Antibody variants against protoporphyrinogen oxidase

The target, protoporphyrinogen oxidase from Gammaproteobacteria: MKTLILFSTRDGQTREIASYLASELKELGIQTDVANVHRIEEPQWENYDRVVIGASIRYGHYHSAFQEFVKKHATRLNSMPSAFYSVNLVARKPEKRTPQTNSYARKFLMNSQWRPDRCAVIAGALALPTLSLV

The starting antibody Fv: VH: QVQLVQSGAEVKKPGASVKVSCKGSGYTFTPYNIHWVRQAPGQRLEWIGEIDPRYDETKYNQKFKGRVTLTVDISASTAYMELSSLRSEDTAVYYCARDGEDTFIRSLGIWGQGTLVTVSS VL: DVVMTQSPLSLPVTPGEPASISCRSSQSLLHLDMNTFLNWYLQKPGQSPQLLIYGASNRDSGVPDRFSGSGSGTDFTLKISRVEAEDVGVYYCMQGLELPPTFGQGTKVEIK

Computed backbone of the complex, before any changes:
């Protein structure tokens, strides 16, 4: 069982969350690869049983390269267990950002063809997703 | 303390180029976009463009299309704006500005001291 | 481009009294029925602009609580509950939703 963790970030926090997830899955005996979505065109999808994708939001938008990746690969992503985590980059009062980020994540997914099995919103605090339940 | 320090004033002739530097200190440089804004005498503030330092990715005001180039040197925590084919209308104070702490809103939270660029014959 | 229109353009004030500045955008700045991409700046004489309010109503760190922002959609207001001498300068609204971000004309606040 091998998990692909992709991240899209304009800062280190989304990357740190991806590394944290990889470490937690490794402790559970799950192999993981971590990659930056901005530097990968075509994953070797056949090597993986599930995928996790994380992205940070800025100015009310996810990075265009991340949006294009999801658009290009939606059919493949829907054919396997998948999860999305959205990171809101806030230095202050991260707990007040969650409803806004929930709405932006929901709108992004509704406008895409991708239907992940799990979605999590992280507002400046690390949260462990329950991805293995799929 | 968080600050942005810009290079000194420049006097240029029409048709020349100018390159303004903006050095960030007191914070981690790469998480925040650097914006460039100018203010001509008696005129509004005018946004020129922005750069994402981590990915060297830019957006420009179409008004300056083909004349402006934004770059960064991450190792020096410094952003640069180069404006070419200068005209007398380009005489202005040029500011760099960093994103505010809440990047959900495009806000310009920290400003450099400004750089006067004068274009005259 | 989104046009930002401020009124008044000149605002003489008496210290200790309230002041109010209006800003109107040519299109709604409310994004996804959630966030409003409207900011306020003060440029004191001889200084760079400084952020006062972001997202229509959020004070930036270190901004005195006598400053408040309100409004939605296209109509916005900056209020100073009790003007102090250091509050003089030019106030700008800015929209950050559409590219290019655009600023209002400015409102010059000065002691009369």

The site includes the target loop residues T9 to D11 and R58 to H63, the strand residues I57 and N88, and the helical residues H38, R39, L89, S103 and Y104. Antibody residues always carry the prefix VH or VL and are numbered sequentially along each chain, while unprefixed residues belong to the target. All structures and outcomes here are predictions from a model, with no experimental test behind them. Each mutant is built on and compared with the baseline, the best design so far.

1. Problem: VH E57 hydrogen-bonds to H63, VH F104 rests against I57 and Y104 and shares a backbone hydrogen bond with G60, and VL D60 grazes R92. What follows from VH E57→Y, VH F104→Q and VL D60→L?

Solution: The mutant ranks lower, so the starting design remains the baseline. No reliable bound structure emerges. Losing the H63 bond or the aromatic packing could be responsible, but the replacements cannot be judged separately.

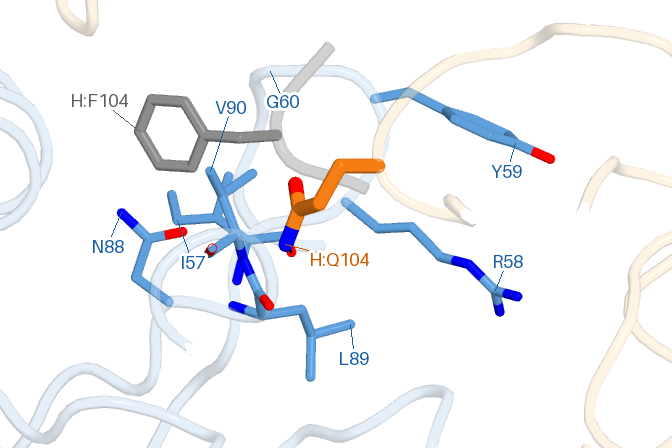
VH F104→Q near I57 to G60 and N88 to V90, with the old side chain gray, the new one orange and target residues blue. Only one of the repeated predictions is pictured each time, with dashes for its possible hydrogen bonds; only those that persist from model to model count as bonds in the text.

2. Problem: The backbone of VH P31 hydrogen-bonds to R58, and VH D102 forms a salt bridge with R97. VH T103 touches R58 and bonds to the backbones of Y59 and L89. How do VH P31→D, VH D102→N and VH T103→P fare?

Solution: They are predicted to diminish binding greatly and are dropped. The new contacts are uncertain. Proline cannot donate a backbone hydrogen bond and asparagine cannot form a salt bridge, so CDR-H3 may lose its hold.

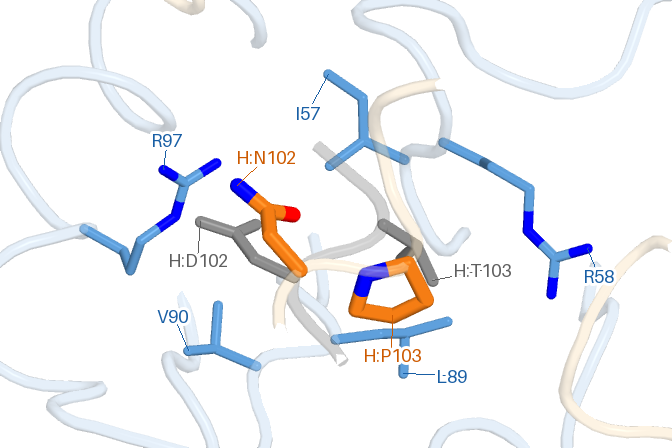
VH T103→P and VH D102→N overlaid on the baseline pose, with I57, R58, L89 and R97.

3. Problem: VH P31, in CDR-H1, meets the target only through its backbone bond to R58. What does VH P31→K do alone?

Solution: This mutant is predicted to bind much more tightly and becomes the baseline. Lysine keeps the backbone bond and adds contact with D11. Elsewhere, VH R54 takes over from VH Y55 against R10, and VH D99 loses its salt bridge to R58. A long, positive side chain plausibly suits the acidic D11, although no salt bridge is modelled between them.

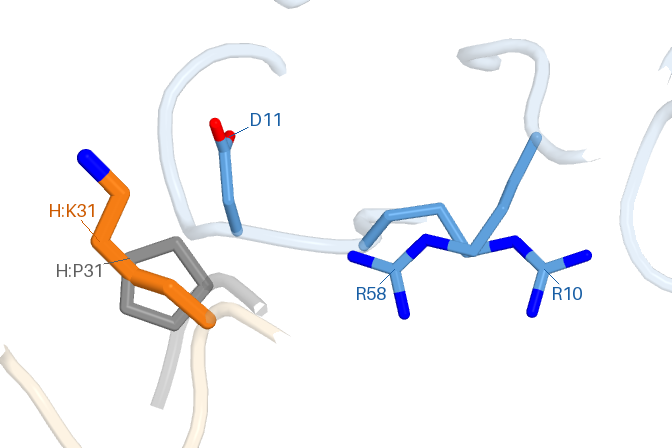
VH P31→K beside R10, D11 and R58.

4. Problem: VH Y55 bonds to the T9 backbone and lies against H38 and H63. VH D99 hydrogen-bonds to Y59, which VL F37 also touches. What is the effect of VH Y55→A, VH D99→Y and VL F37→Y?

Solution: Predicted binding is far weaker, and the baseline stands. The mutant cannot be placed reliably on the target. Alanine removes an aromatic surface, while the two larger side chains may crowd Y59.

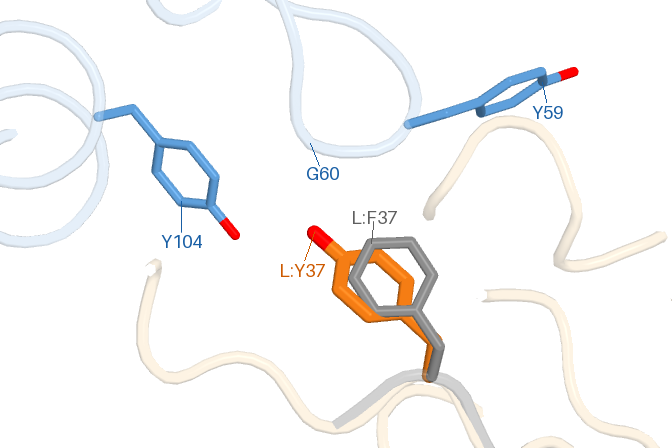
VL F37→Y overlaid on the baseline pose, with Y59, G60 and Y104.

5. Problem: VH H35, in CDR-H1, hydrogen-bonds to Y59. Where does VH H35→L rank?

Solution: It ranks far lower, so histidine stays. Leucine only brushes Y59, while VH R54 loses its contacts with R10 and VH Y55 leaves H63. A leucine side chain cannot hydrogen-bond, so this single replacement suggests that Y59 needs a polar partner here.

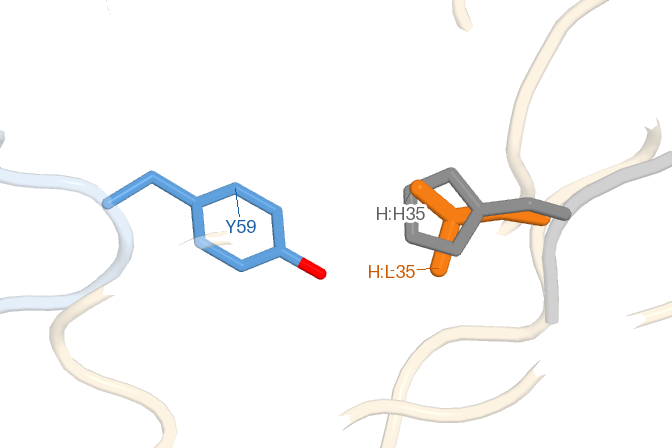
VH H35→L next to Y59.

6. Problem: VH R54 bonds to the R10 backbone, touches R10 and D11, and sits near the like-charged R15. VH F104 contacts I57, G60, N88 and Y104, and VL L32 leans on Y104 and K107. What comes of VH R54→L, VH F104→V and VL L32→Y?

Solution: Together they are predicted to boost binding, and all three enter the baseline. VH L54 lies against T9 and R10, with a backbone bond to R39. VH V104 keeps I57 and pairs its backbone with both Y59 and G60, and VL Y32 additionally reaches S103. Relief of charge repulsion and better backbone pairing are plausible reasons, though neither is isolated.

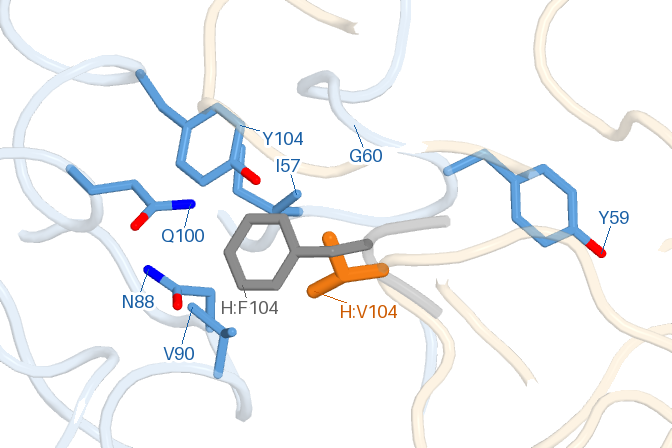
VH F104→V among I57, Y59, G60, N88 and Y104.

7. Problem: VH E50 makes glancing contact with Y59, as does VH E101 with L89 and R92, and VL M34 with Q100. What happens with VH E50→W, VH E101→M and VL M34→S?

Solution: The mutant is predicted to bind much more weakly and is set aside. It yields no dependable structure, and the faint original contacts do not explain so large a loss. Bulky tryptophan near Y59 is one possibility.

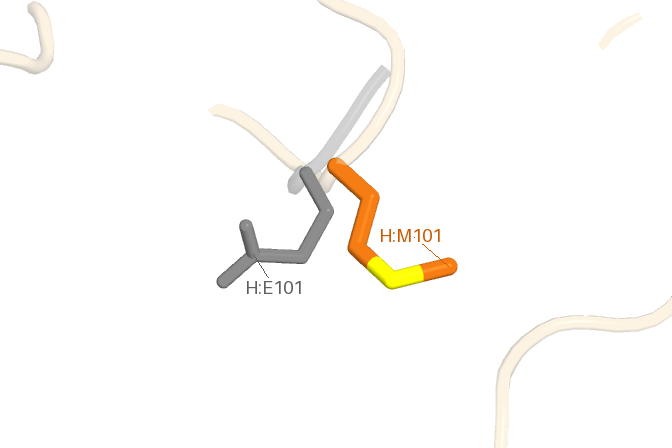
VH E101→M overlaid on the baseline pose, with no target residue close enough to draw.

8. Problem: VH Y55 bonds to the T9 backbone and touches T9, H38 and R39. VH D102 now has no steady partner, and VL D33 hydrogen-bonds to Q100 and Y104. How do VH Y55→H, VH D102→E and VL D33→Y compare with the baseline?

Solution: The combination ranks far lower and is not kept. VH H55 retains the T9 bond and VH E102 gains a salt bridge to R92, but VL Y33 finds no lasting contact. The CDR-H2 contacts with R39 also disappear. These losses seem to outweigh the new charge pair.

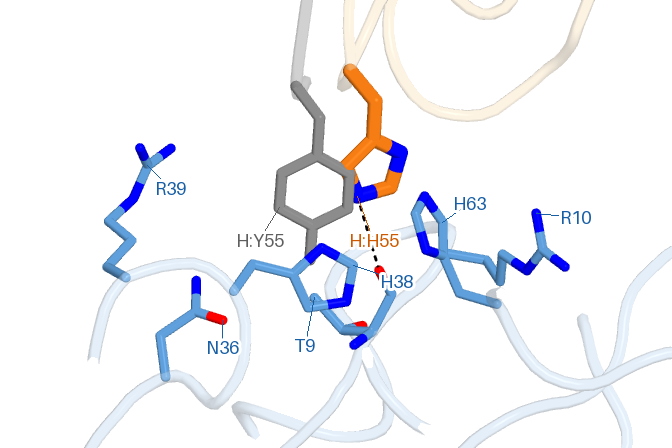
VH Y55→H with T9, R10, H38, R39 and H63.

9. Problem: VH R106, in CDR-H3, lies against Y59. What does VH R106→G do?

Solution: This replacement alone is predicted to diminish binding sharply, so arginine stays. The bound arrangement becomes uncertain. Glycine removes the side chain that meets Y59 and may also loosen the loop.

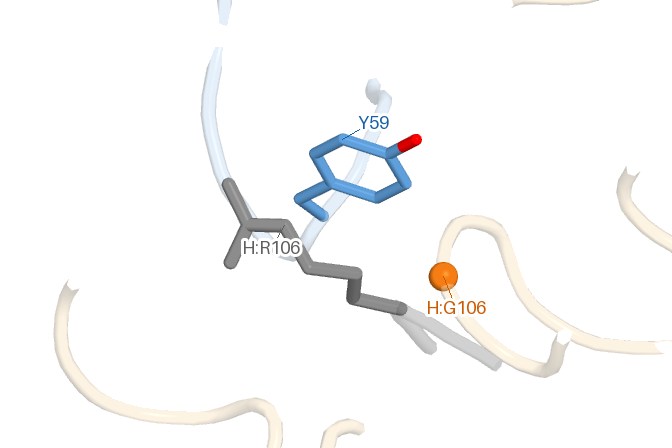
VH R106→G overlaid on the baseline pose, beside Y59.

10. Problem: VH T103 pairs backbones with Y59, VH R106 touches that same residue, and VL Y32 covers S103, Y104 and K107. What results from VH T103→L, VH R106→G and VL Y32→H?

Solution: The mutant ranks far lower, leaving the baseline unchanged. Its contacts cannot be assigned. Since the glycine is very costly by itself, the result says little about the other two replacements.

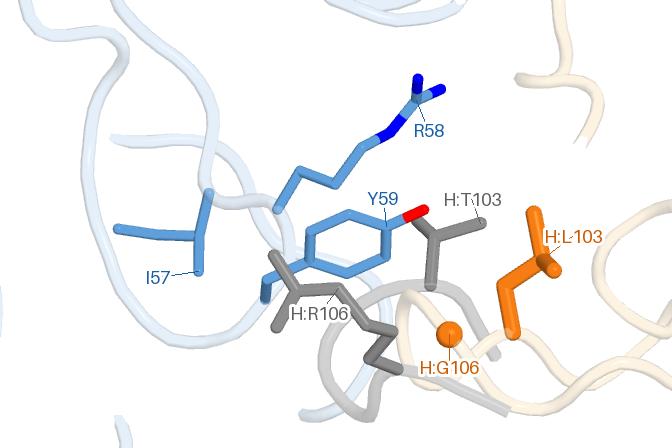
VH T103→L and VH R106→G overlaid on the baseline pose, with I57, R58 and Y59.

11. Problem: VH E50 skims Y59, VL F37 presses against it, and VL D33 bonds to Q100 and Y104. What is expected of VH E50→R, VL D33→L and VL F37→W?

Solution: Much weaker binding is predicted, and none is retained. No trustworthy complex is obtained. Arginine reverses a charge and, like tryptophan, adds bulk near Y59, while leucine gives up side-chain hydrogen bonding. Any of these could contribute.

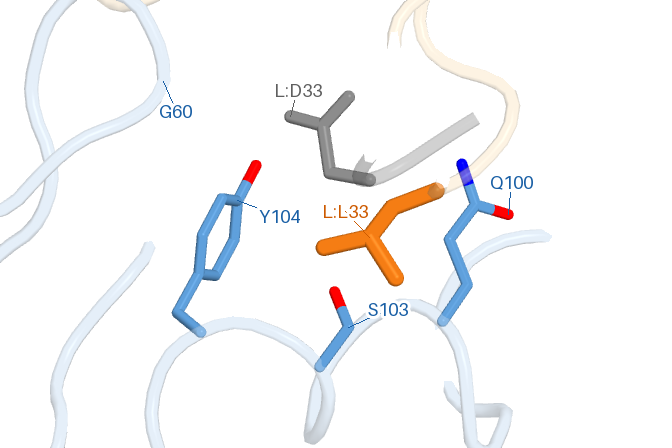
VL D33→L overlaid on the baseline pose, with G60, Q100, S103 and Y104.

12. Problem: VH E50 is at the edge of Y59, and VH Y55 contacts T9, H38 and R39. VH V104 touches I57 and pairs backbones with Y59 and G60. Where do VH E50→W, VH Y55→Q and VH V104→W lead?

Solution: This mutant ranks far lower and is discarded. Its position on the target is unresolved. The tryptophans may be too large, or the lost tyrosine ring may matter.

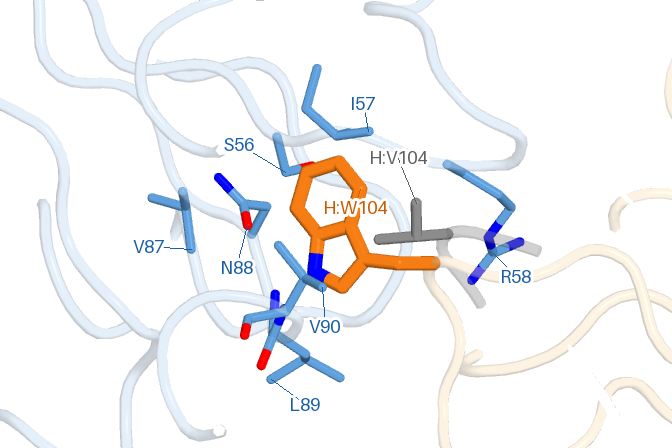
VH V104→W overlaid on the baseline pose, with S56 to R58 and V87 to V90.

13. Problem: VH E50 lightly touches Y59, VH L54 contacts T9, R10 and R39, and the framework residue VL Y54 hydrogen-bonds to K93. What do VH E50→V, VH L54→S and VL Y54→E do?

Solution: They are predicted to diminish binding greatly, and the baseline holds. No reliable structure shows why. Serine offers less packing surface than leucine, and VH E50 may matter more than its faint contact suggests, although it is never replaced alone.

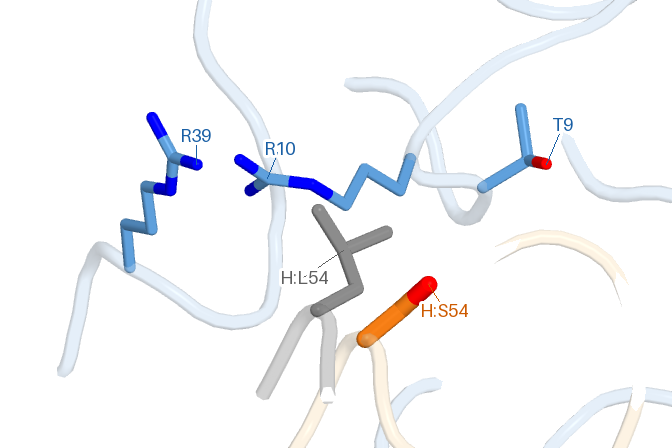
VH L54→S near T9, R10 and R39.

14. Problem: VH V104 contacts I57, Y59 and G60, VL H31 bonds to the G60 backbone, and VL Y32 spans S103, Y104 and K107. How do VH V104→E, VL H31→Q and VL Y32→L fare?

Solution: The mutant is predicted to bind more tightly and becomes the baseline. VH E104 lies against I57, N88 and L89, keeps the Y59 backbone pairing and bonds to the L89 backbone. VL Q31 hydrogen-bonds to Y104, which VL D33 releases while gaining a bond to K96. The restored VL L32 touches S103 and Y104. Glutamate may supply both reach and a hydrogen-bond acceptor, but it cannot take sole credit, and the similarly sized glutamine is part of the lower-ranked mutant 1.

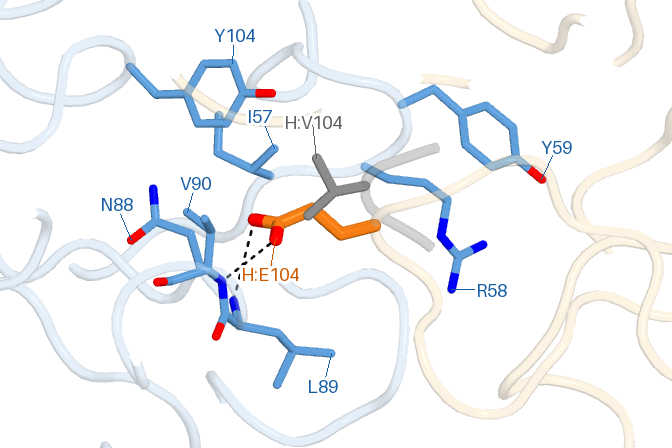
VH V104→E among I57, Y59, N88, L89 and Y104.

The best design overall is mutant 14: VH: QVQLVQSGAEVKKPGASVKVSCKGSGYTFTKYNIHWVRQAPGQRLEWIGEIDPLYDETKYNQKFKGRVTLTVDISASTAYMELSSLRSEDTAVYYCARDGEDTEIRSLGIWGQGTLVTVSS VL: DVVMTQSPLSLPVTPGEPASISCRSSQSLLQLDMNTFLNWYLQKPGQSPQLLIYGASNRDSGVPDRFSGSGSGTDFTLKISRVEAEDVGVYYCMQGLELPPTFGQGTKVEIK

It ranks far higher than the start, and its interface is predicted with confidence. Its net replacements are VH P31→K, VH R54→L, VH F104→E and VL H31→Q.

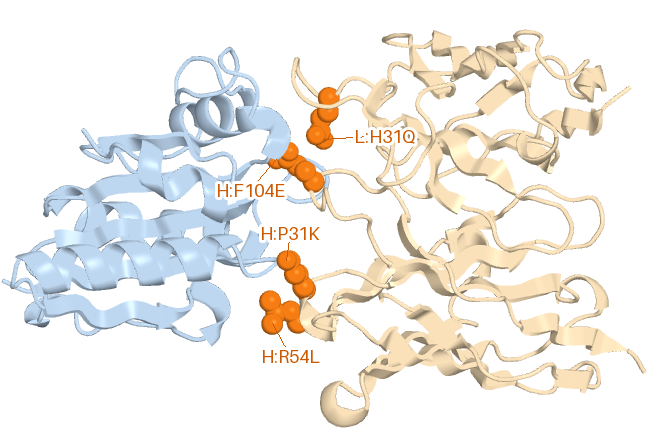
The final complex, with the target pale blue, the antibody pale orange and side chains that differ from the start as orange spheres.

The predictions favor a binder that surrounds Y59, with hydrogen bonds from VH N33, VH H35 and VH D99 and packing from VH R106 and VL F37. Single replacements give the clearest preferences: histidine over leucine at VH 35, arginine over glycine at VH 106, and lysine over proline at VH 31, beside D11.

Combined replacements point more tentatively to leucine at VH 54 near the target's arginines, and to tyrosine at VH 55 against H38 and R39. At VH 104 they favor valine or glutamate, each pairing its backbone with Y59. Around K96, S103 and Y104, they favor the polar VL Q31 and VL D33. The predictions argue against stripping Y59 of its partners and, less certainly, against adding bulk around it, replacing VH E50, or placing proline at VH 103 or tryptophan at VH 104.